# An antibody Fv against 2,4-dihydroxyhept-2-ene-1,7-dioic acid aldolase

The target, from Gammaproteobacteria and possibly a single domain of the enzyme: MFQAQTTVQAQKADKYIKTLAKHFSKKVTVENNEGVSKIIFSMGTCKMTLNNDTISLHCESSHQDGLEVVKDIISSHLIMLKELRSISIEWQDEMLIKD

The starting heavy and light variable domains: VH: EVQLVESGAEVKKPGSSVKVSCKASGGTYDNAFISWVRQAPGQGLEWMGGIFLSDGDANYAQKFQGRVTITADRSTSTVYMELSGLRSEDTAVYYCARRNYWDIDQGNPLWGRGTLVTVSS VL: QSVLTQPPSASGTPGQRVTISCSGSSSSIGNYLMYWYQQLPGTAPKLLIYRNFLRASGVPDRFSGSKSGTSASLAISGLRSEDEADYYCATLNFNSIQWVFGGGTKLTVL

Numbering is sequential along each chain. Antibody residues are labelled heavy or light, and unlabelled residues belong to the target.

The site is largely helical. Heavy Trp102 and Ile104, in CDR-H3, lie against a surface that includes Leu20, His23, Phe24, Ile73 and His77. CDR-H2 covers Ile79 and Met80, with heavy Asp55 and Asp57 pairing with Arg85. The light chain runs from Met43 and Asp65, past Asp72, to a loop bearing Ser88 and Ile89.

All structures and binding changes here come from a computational model, not from measurement. Each mutant is built on, and compared with, the best design so far, called the template.

## The heavy-chain loops and CDR-L3

The first mutant changes heavy phenylalanine 52 to arginine, tyrosine 101 to threonine and isoleucine 104 to glutamate. In predicted binding, it is a large step backward. The original side chains cover Ile79 and Met80, Ser76 and Met80, and Phe24, Val28 and Ile73, respectively. The mutant cannot be placed reliably, but charging two hydrophobic contacts and shrinking another plausibly suits this oily surface poorly.

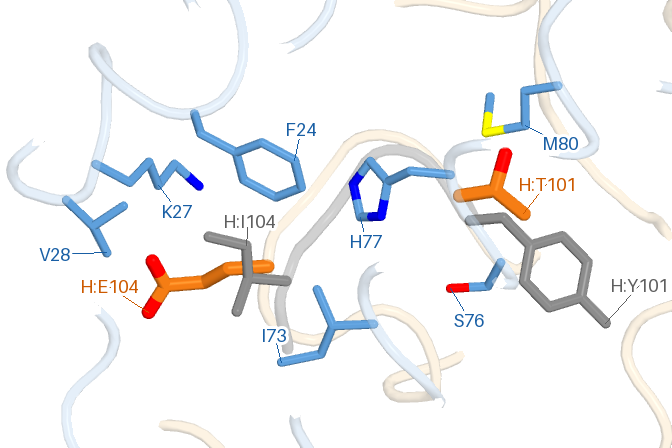
Heavy isoleucine 104 to glutamate and tyrosine 101 to threonine, with old side chains gray, new ones orange, and target residues including Phe24, Ile73 and Met80 blue. Each close-up shows one of several predicted models, with close polar atoms joined by dashes; the description keeps to bonds found in a majority of the models.

With heavy aspartate 103 to asparagine, light tyrosine 35 to leucine and light asparagine 95 to arginine, the modelled interaction is greatly weakened. The first two positions only graze the target to begin with. Light Arg95 gains a salt bridge to Glu90 but gives up hydrogen bonds to Ser88 and the Ile89 backbone, which may be a poor exchange.

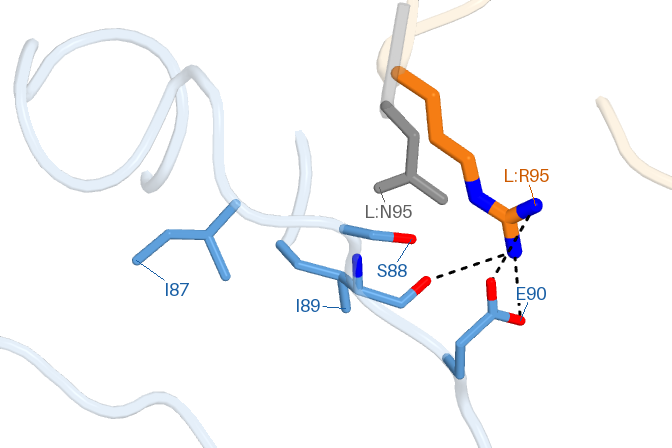
Light asparagine 95 to arginine, beside Ser88, Ile89 and Glu90.

Light leucine 92 to phenylalanine is classified by the model as affinity-enhancing. The leucine makes no lasting contact, whereas the longer ring reaches Ile79, probably burying more hydrophobic surface. Contacts also shift elsewhere: heavy Ile104 gains Phe41, heavy Trp102 loses Leu81, and heavy Asp103 now pairs with Lys27. This mutant becomes the template.

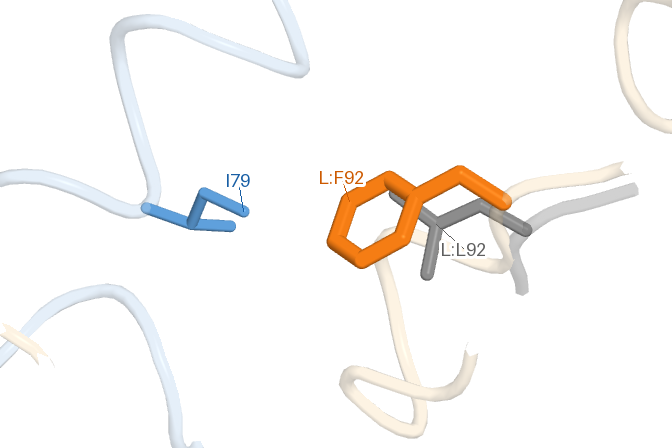
Light leucine 92 to phenylalanine, beside Ile79.

## Around Glu68 and Asp72

Combining heavy serine 54 to tyrosine, heavy aspartate 103 to arginine and light leucine 33 to proline is a major setback for predicted binding. Heavy Tyr54 finds no partner where serine brushed Met80 and Arg85. Heavy Arg103 forfeits the salt bridge and may be repelled by Lys27. Light Pro33 loses Glu68 and Asp72, perhaps by distorting CDR-L1.

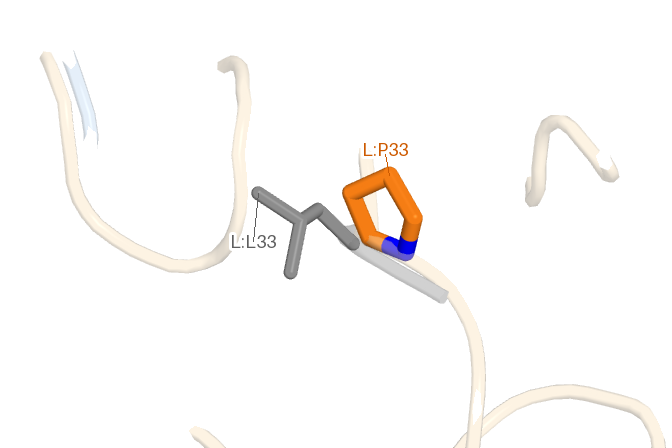
Light leucine 33 to proline, with the old binder laid onto the new pose and no target residue near enough to draw.

In the mutant carrying light leucine 33 to asparagine, arginine 51 to phenylalanine and phenylalanine 94 to leucine, the computed interaction is weakened. Light Asn33 hydrogen-bonds to Asp72 and the Glu68 backbone. However, light Phe51 cannot keep the arginine's salt bridge to Asp72, although heavy Arg99 supplies one, and light Leu94 no longer reaches Ile79 or Ile89. The new polar contacts apparently fail to offset the losses.

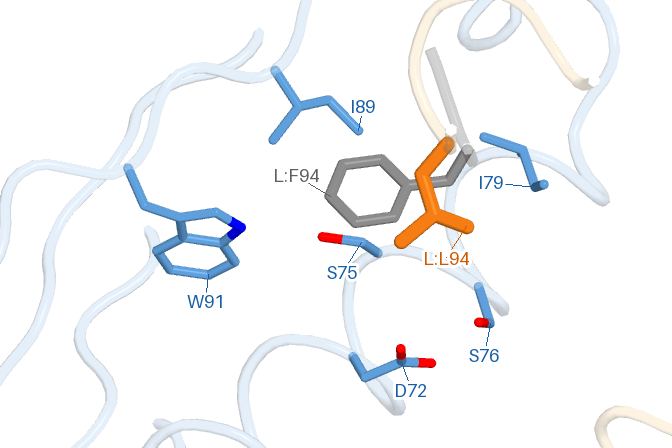
Light phenylalanine 94 to leucine, with Ser75, Ser76, Ile79 and Ile89.

Light phenylalanine 94 to aspartate, made alone, is predicted to be affinity-reducing. The ring lies against Ser75, Ile79 and Ile89, while the aspartate keeps only Ser75 and brings a negative charge close to Asp72. Lost hydrophobic contact and repulsion probably both contribute.

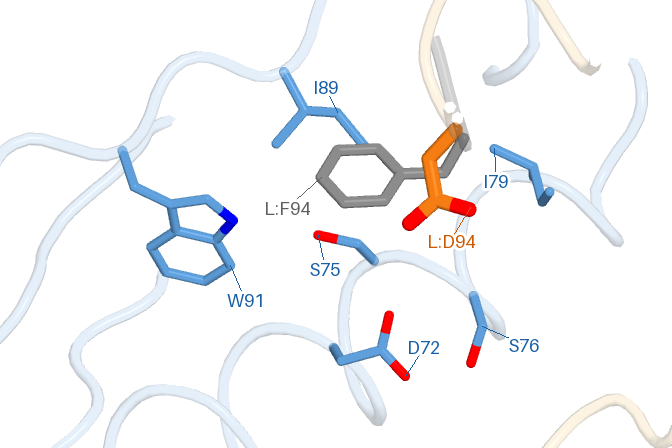
Light phenylalanine 94 to aspartate, with Asp72, Ser75, Ile79 and Ile89.

## Salt bridges and the Ser88 loop

Light tyrosine 35 to lysine, arginine 51 to tyrosine and asparagine 95 to isoleucine together fall far behind the template in predicted binding. Light Tyr51 still touches Val69 and Ile73 but offers Asp72 no countercharge, and light Lys35 makes no stable contact in its place. Light Ile95, lacking a polar side chain, loses the hydrogen bond to the Ile89 backbone.

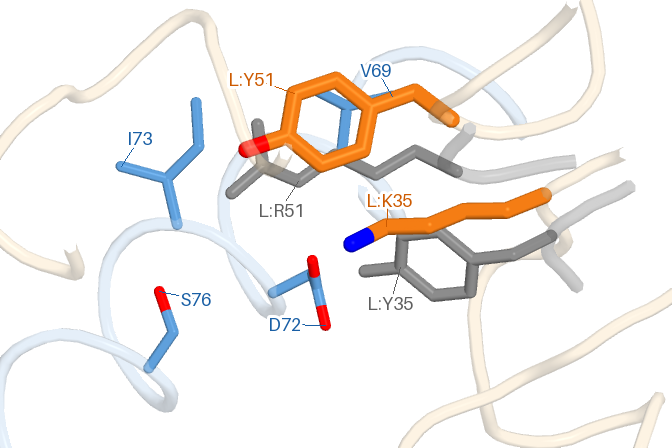
Light arginine 51 to tyrosine and tyrosine 35 to lysine, with Val69, Asp72 and Ile73.

With heavy aspartate 55 to threonine, heavy aspartate 103 to leucine and light isoleucine 97 to serine, the modelled interaction is severely weakened. In the template, the aspartates pair with Arg85 and Lys27, and the isoleucine rests on Ile79. No dependable structure emerges for the mutant, but its side chains can form neither salt bridge and offer Ile79 less hydrophobic surface.

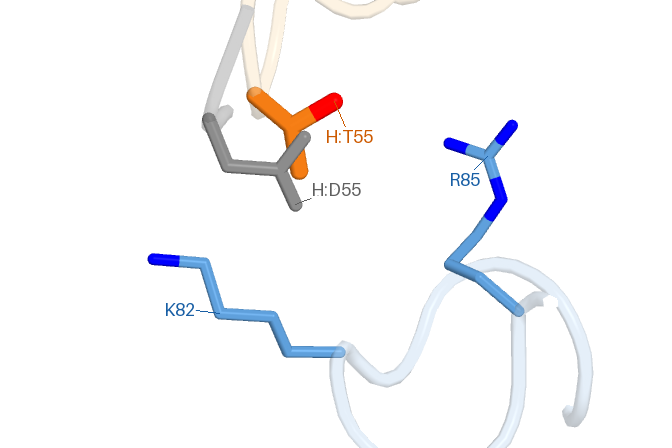
Heavy aspartate 55 to threonine, beside Lys82 and Arg85.

Heavy phenylalanine 52 to leucine, heavy aspartate 55 to glutamate and light asparagine 95 to aspartate are together classed as strongly affinity-reducing in the model. The binding geometry is again uncertain, so any explanation is tentative. Leucine removes a ring from Ile79 and Arg85, glutamate lengthens the partner of Arg85, and aspartate removes a hydrogen-bond donor beside Ile89. Even conservative-looking changes can be costly in combination.

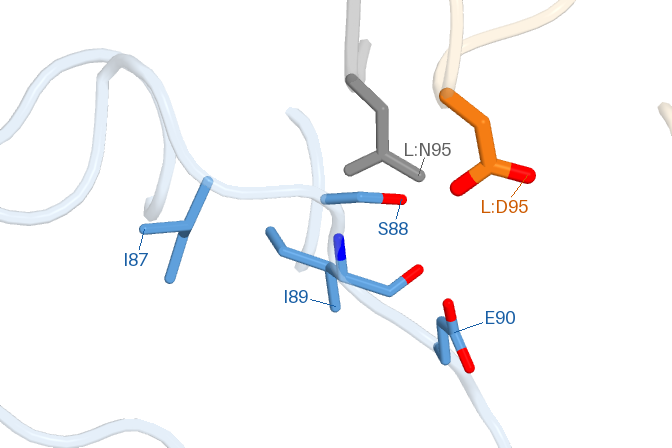
Light asparagine 95 to aspartate, beside Ser88 and Ile89.

## The helix face around Ser76

In predicted binding, heavy tyrosine 101 to phenylalanine, light leucine 33 to valine and light phenylalanine 94 to tyrosine together improve on the template. Heavy Phe101 extends from Ser76 onto Ile79 and Met80, and a backbone hydrogen bond forms with His77. Light Val33 keeps Glu68 and Asp72. Light Tyr94 leaves Ile89 but retains Ile79 and hydrogen-bonds to Asp72.

One ring thus sheds a hydroxyl beside hydrophobic residues while another gains one beside a carboxylate, though the credit cannot be apportioned. Elsewhere, light Lys67 pairs with Glu68, and heavy Asp103 loses its bridge to Lys27. All three mutations enter the template.

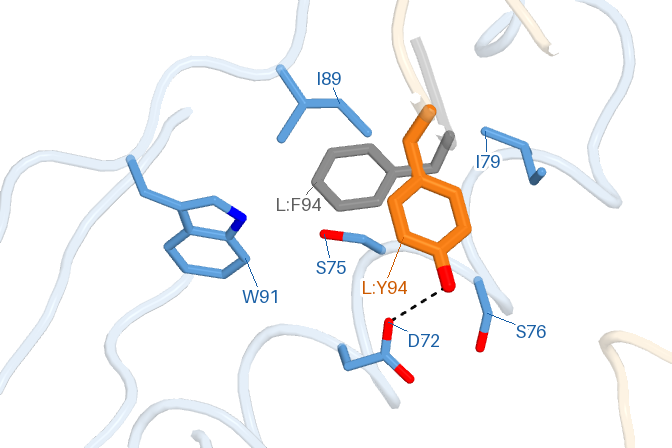
Light phenylalanine 94 to tyrosine, with Asp72, Ser75, Ser76 and Ile79.

## The CDR1 loops and their neighbours

With heavy asparagine 31 to aspartate, light asparagine 31 to serine and light tyrosine 32 to alanine, the computed interaction is preserved. Heavy residue 31 grazes Met80 in either form, light Ser31 just brushes Glu68 and Lys71, and light residue 32 stays clear. Heavy Trp102 loses its Leu20 contact without evident cost. The template is retained.

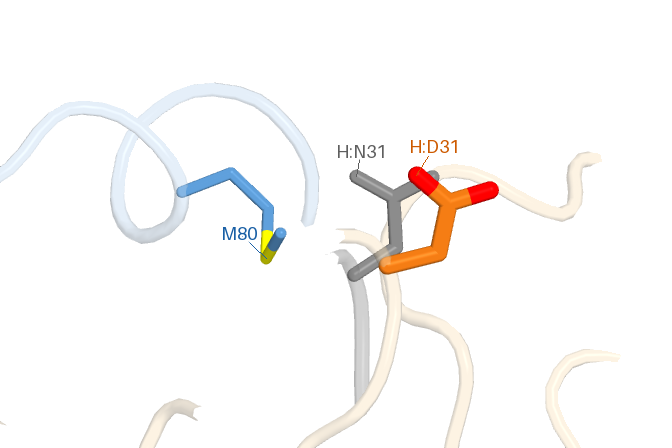
Heavy asparagine 31 to aspartate, beside Met80.

Heavy phenylalanine 33 to tyrosine, light glycine 30 to alanine and light asparagine 31 to serine are jointly predicted to be affinity-neutral. None of the original residues engages the target, and the only addition is a glancing touch from light Ala30 to Glu68.

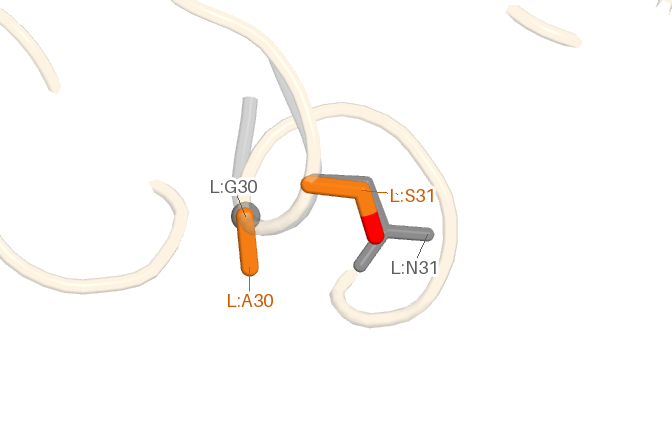
Light glycine 30 to alanine and asparagine 31 to serine, with no target residue in drawing range.

Changing heavy leucine 53 to valine, heavy asparagine 100 to tyrosine and light serine 96 to leucine brings neither gain nor loss in predicted binding. Each position adjoins a contact residue, yet none holds the target before or after. Belonging to a binding loop does not ensure that a side chain meets the antigen.

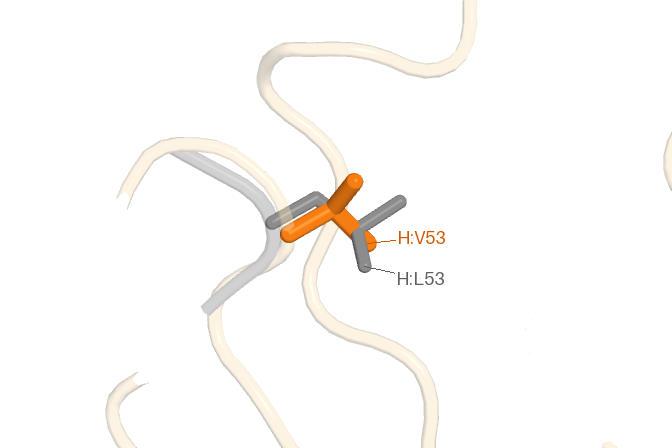
Heavy leucine 53 to valine, with no target residue close enough to show.

With light asparagine 31 to serine alone, the modelled interaction is maintained. Neither side chain settles against the target, consistent with the two earlier combinations containing this mutation.

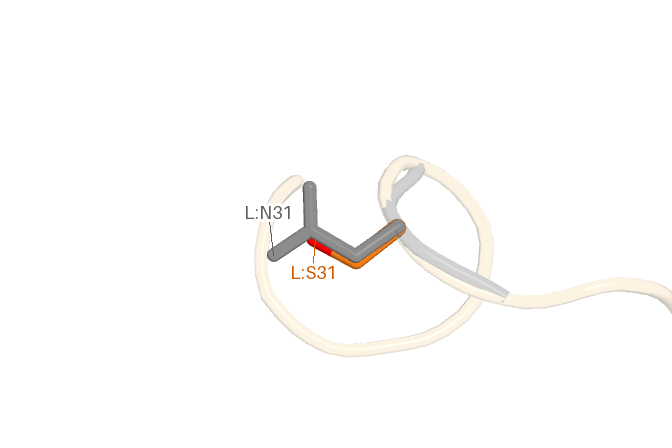
Light asparagine 31 to serine, with no target residue nearby to draw.

Heavy asparagine 100 to tyrosine alone is classified as neutral for predicted affinity. The ring, like the amide, finds no partner. Next door, heavy Phe101 loses its backbone hydrogen bond to His77 while heavy Trp102 gains a hydrogen bond to His23.

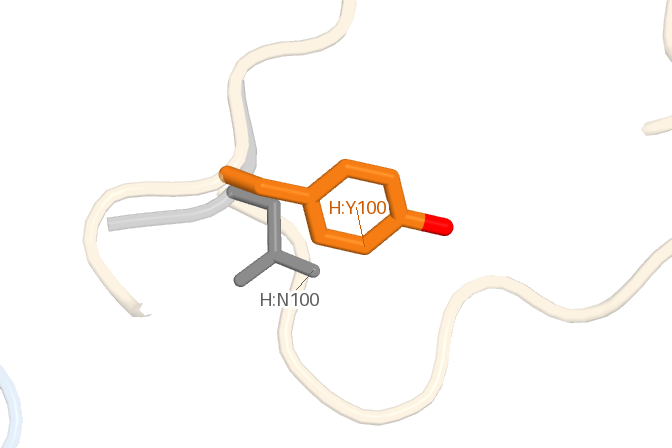
Heavy asparagine 100 to tyrosine, with no target residue within drawing distance.

Light tyrosine 32 to alanine leaves predicted binding level with the template. Neither residue contacts the target. The bridge from light Lys67 to Glu68 disappears, suggesting that this framework contact contributes little.

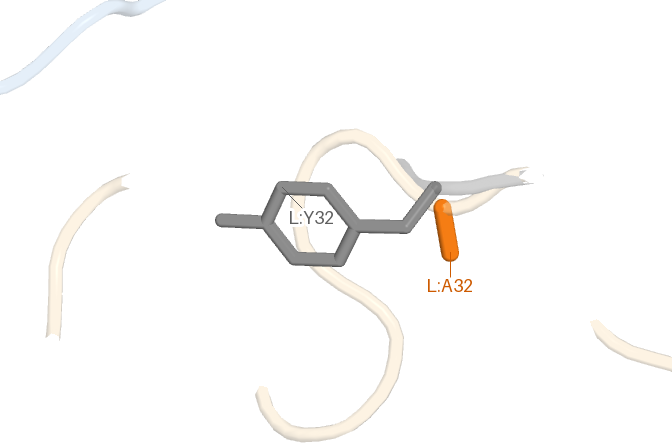
Light tyrosine 32 to alanine, with no target residue near enough to appear.

In the light isoleucine 29 to phenylalanine mutant, the computed interaction is essentially unchanged. This position stays off the target in both forms. Heavy Ile104 gains Phe41, light Ile97 gains Arg85 and the light Lys67 bridge is lost, with no net effect. The template stays as it is.

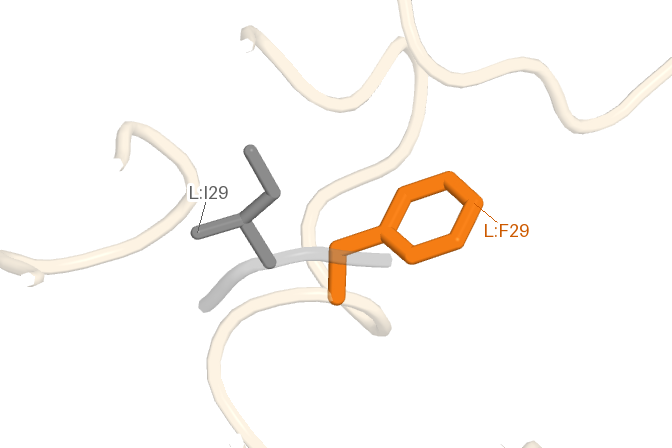
Light isoleucine 29 to phenylalanine, with no target residue close enough to include.

## The centre and flanks of the site

Heavy phenylalanine 101 to glutamate, light phenylalanine 53 to tyrosine and light asparagine 95 to aspartate are together predicted to be affinity-reducing. Heavy Glu101 keeps Met80 and the backbone bond to His77 but loses Ser76 and Ile79. Light Tyr53 retains Asp65 and Val69 but loses Met43. Light Asp95 forfeits the hydrogen bonds to Ser88 and Ile89. Each loss could contribute.

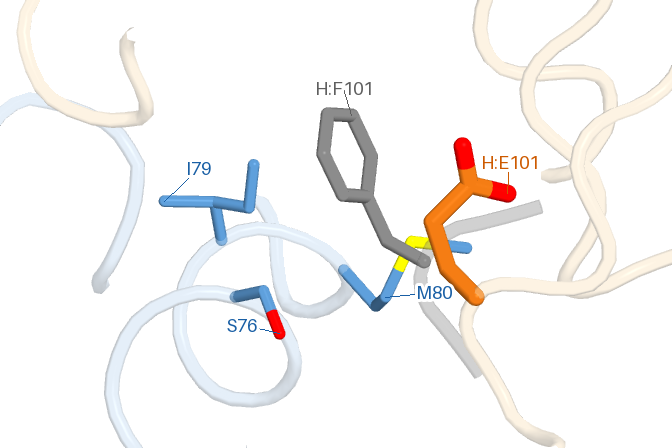
Heavy phenylalanine 101 to glutamate, with Ser76, Ile79 and Met80.

## What the target wants

The best design carries light Phe92 together with heavy Phe101, light Val33 and light Tyr94. It is predicted to bind better than the starting antibody, and its interface is modelled with confidence.

Its sequence: VH: EVQLVESGAEVKKPGSSVKVSCKASGGTYDNAFISWVRQAPGQGLEWMGGIFLSDGDANYAQKFQGRVTITADRSTSTVYMELSGLRSEDTAVYYCARRNFWDIDQGNPLWGRGTLVTVSS VL: QSVLTQPPSASGTPGQRVTISCSGSSSSIGNYVMYWYQQLPGTAPKLLIYRNFLRASGVPDRFSGSKSGTSASLAISGLRSEDEADYYCATFNYNSIQWVFGGGTKLTVL

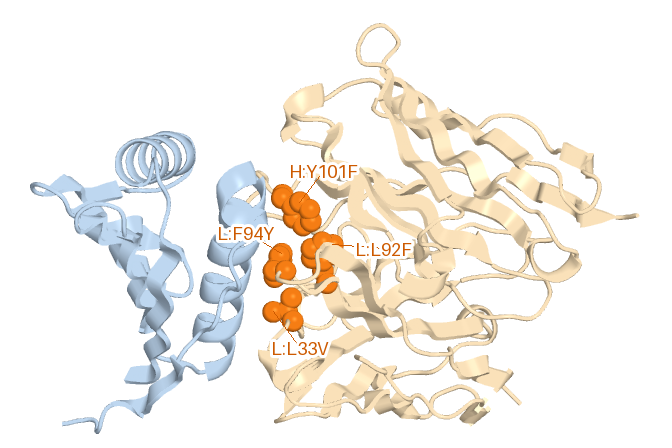
The final complex, with the target pale blue, the binder pale orange and side chains that differ from the start as orange spheres.

The predictions favor hydrophobic cover for Ile79. Heavy Phe52 and Phe101 and light Phe92, Tyr94 and Ile97 all converge there, and phenylalanine at light 92 is the one gain traced to a single mutation. Heavy Trp102 and Ile104 cover the neighbouring surface around His23, Phe24 and Ile73, while light Phe53 rests on Met43 and Val69. The tryptophan is never varied, so its importance is inferred from contacts alone.

Around this core, the favored designs match polar groups closely. Asp72 receives a positive charge from light Arg51 and a hydrogen bond from light Tyr94, with a compact hydrophobic residue at light 33 alongside. Arg85 pairs with heavy Asp55 and Asp57, and light Asn95 hydrogen-bonds to Ser88 and the Ile89 backbone. Every mutant replacing light Arg51, light Asn95, heavy Asp55 or heavy Asp103 is predicted to bind less well, although always with other mutations present, and the Asp103 bridge itself appears dispensable.

The predictions argue against an acid at light 94 and, less directly, against charged or smaller side chains at heavy 52, 101 and 104 or proline at light 33. Light 29 to 32 and 96, and heavy 31, 33, 53 and 100, tolerate the substitutions tried but show no predicted gain from them.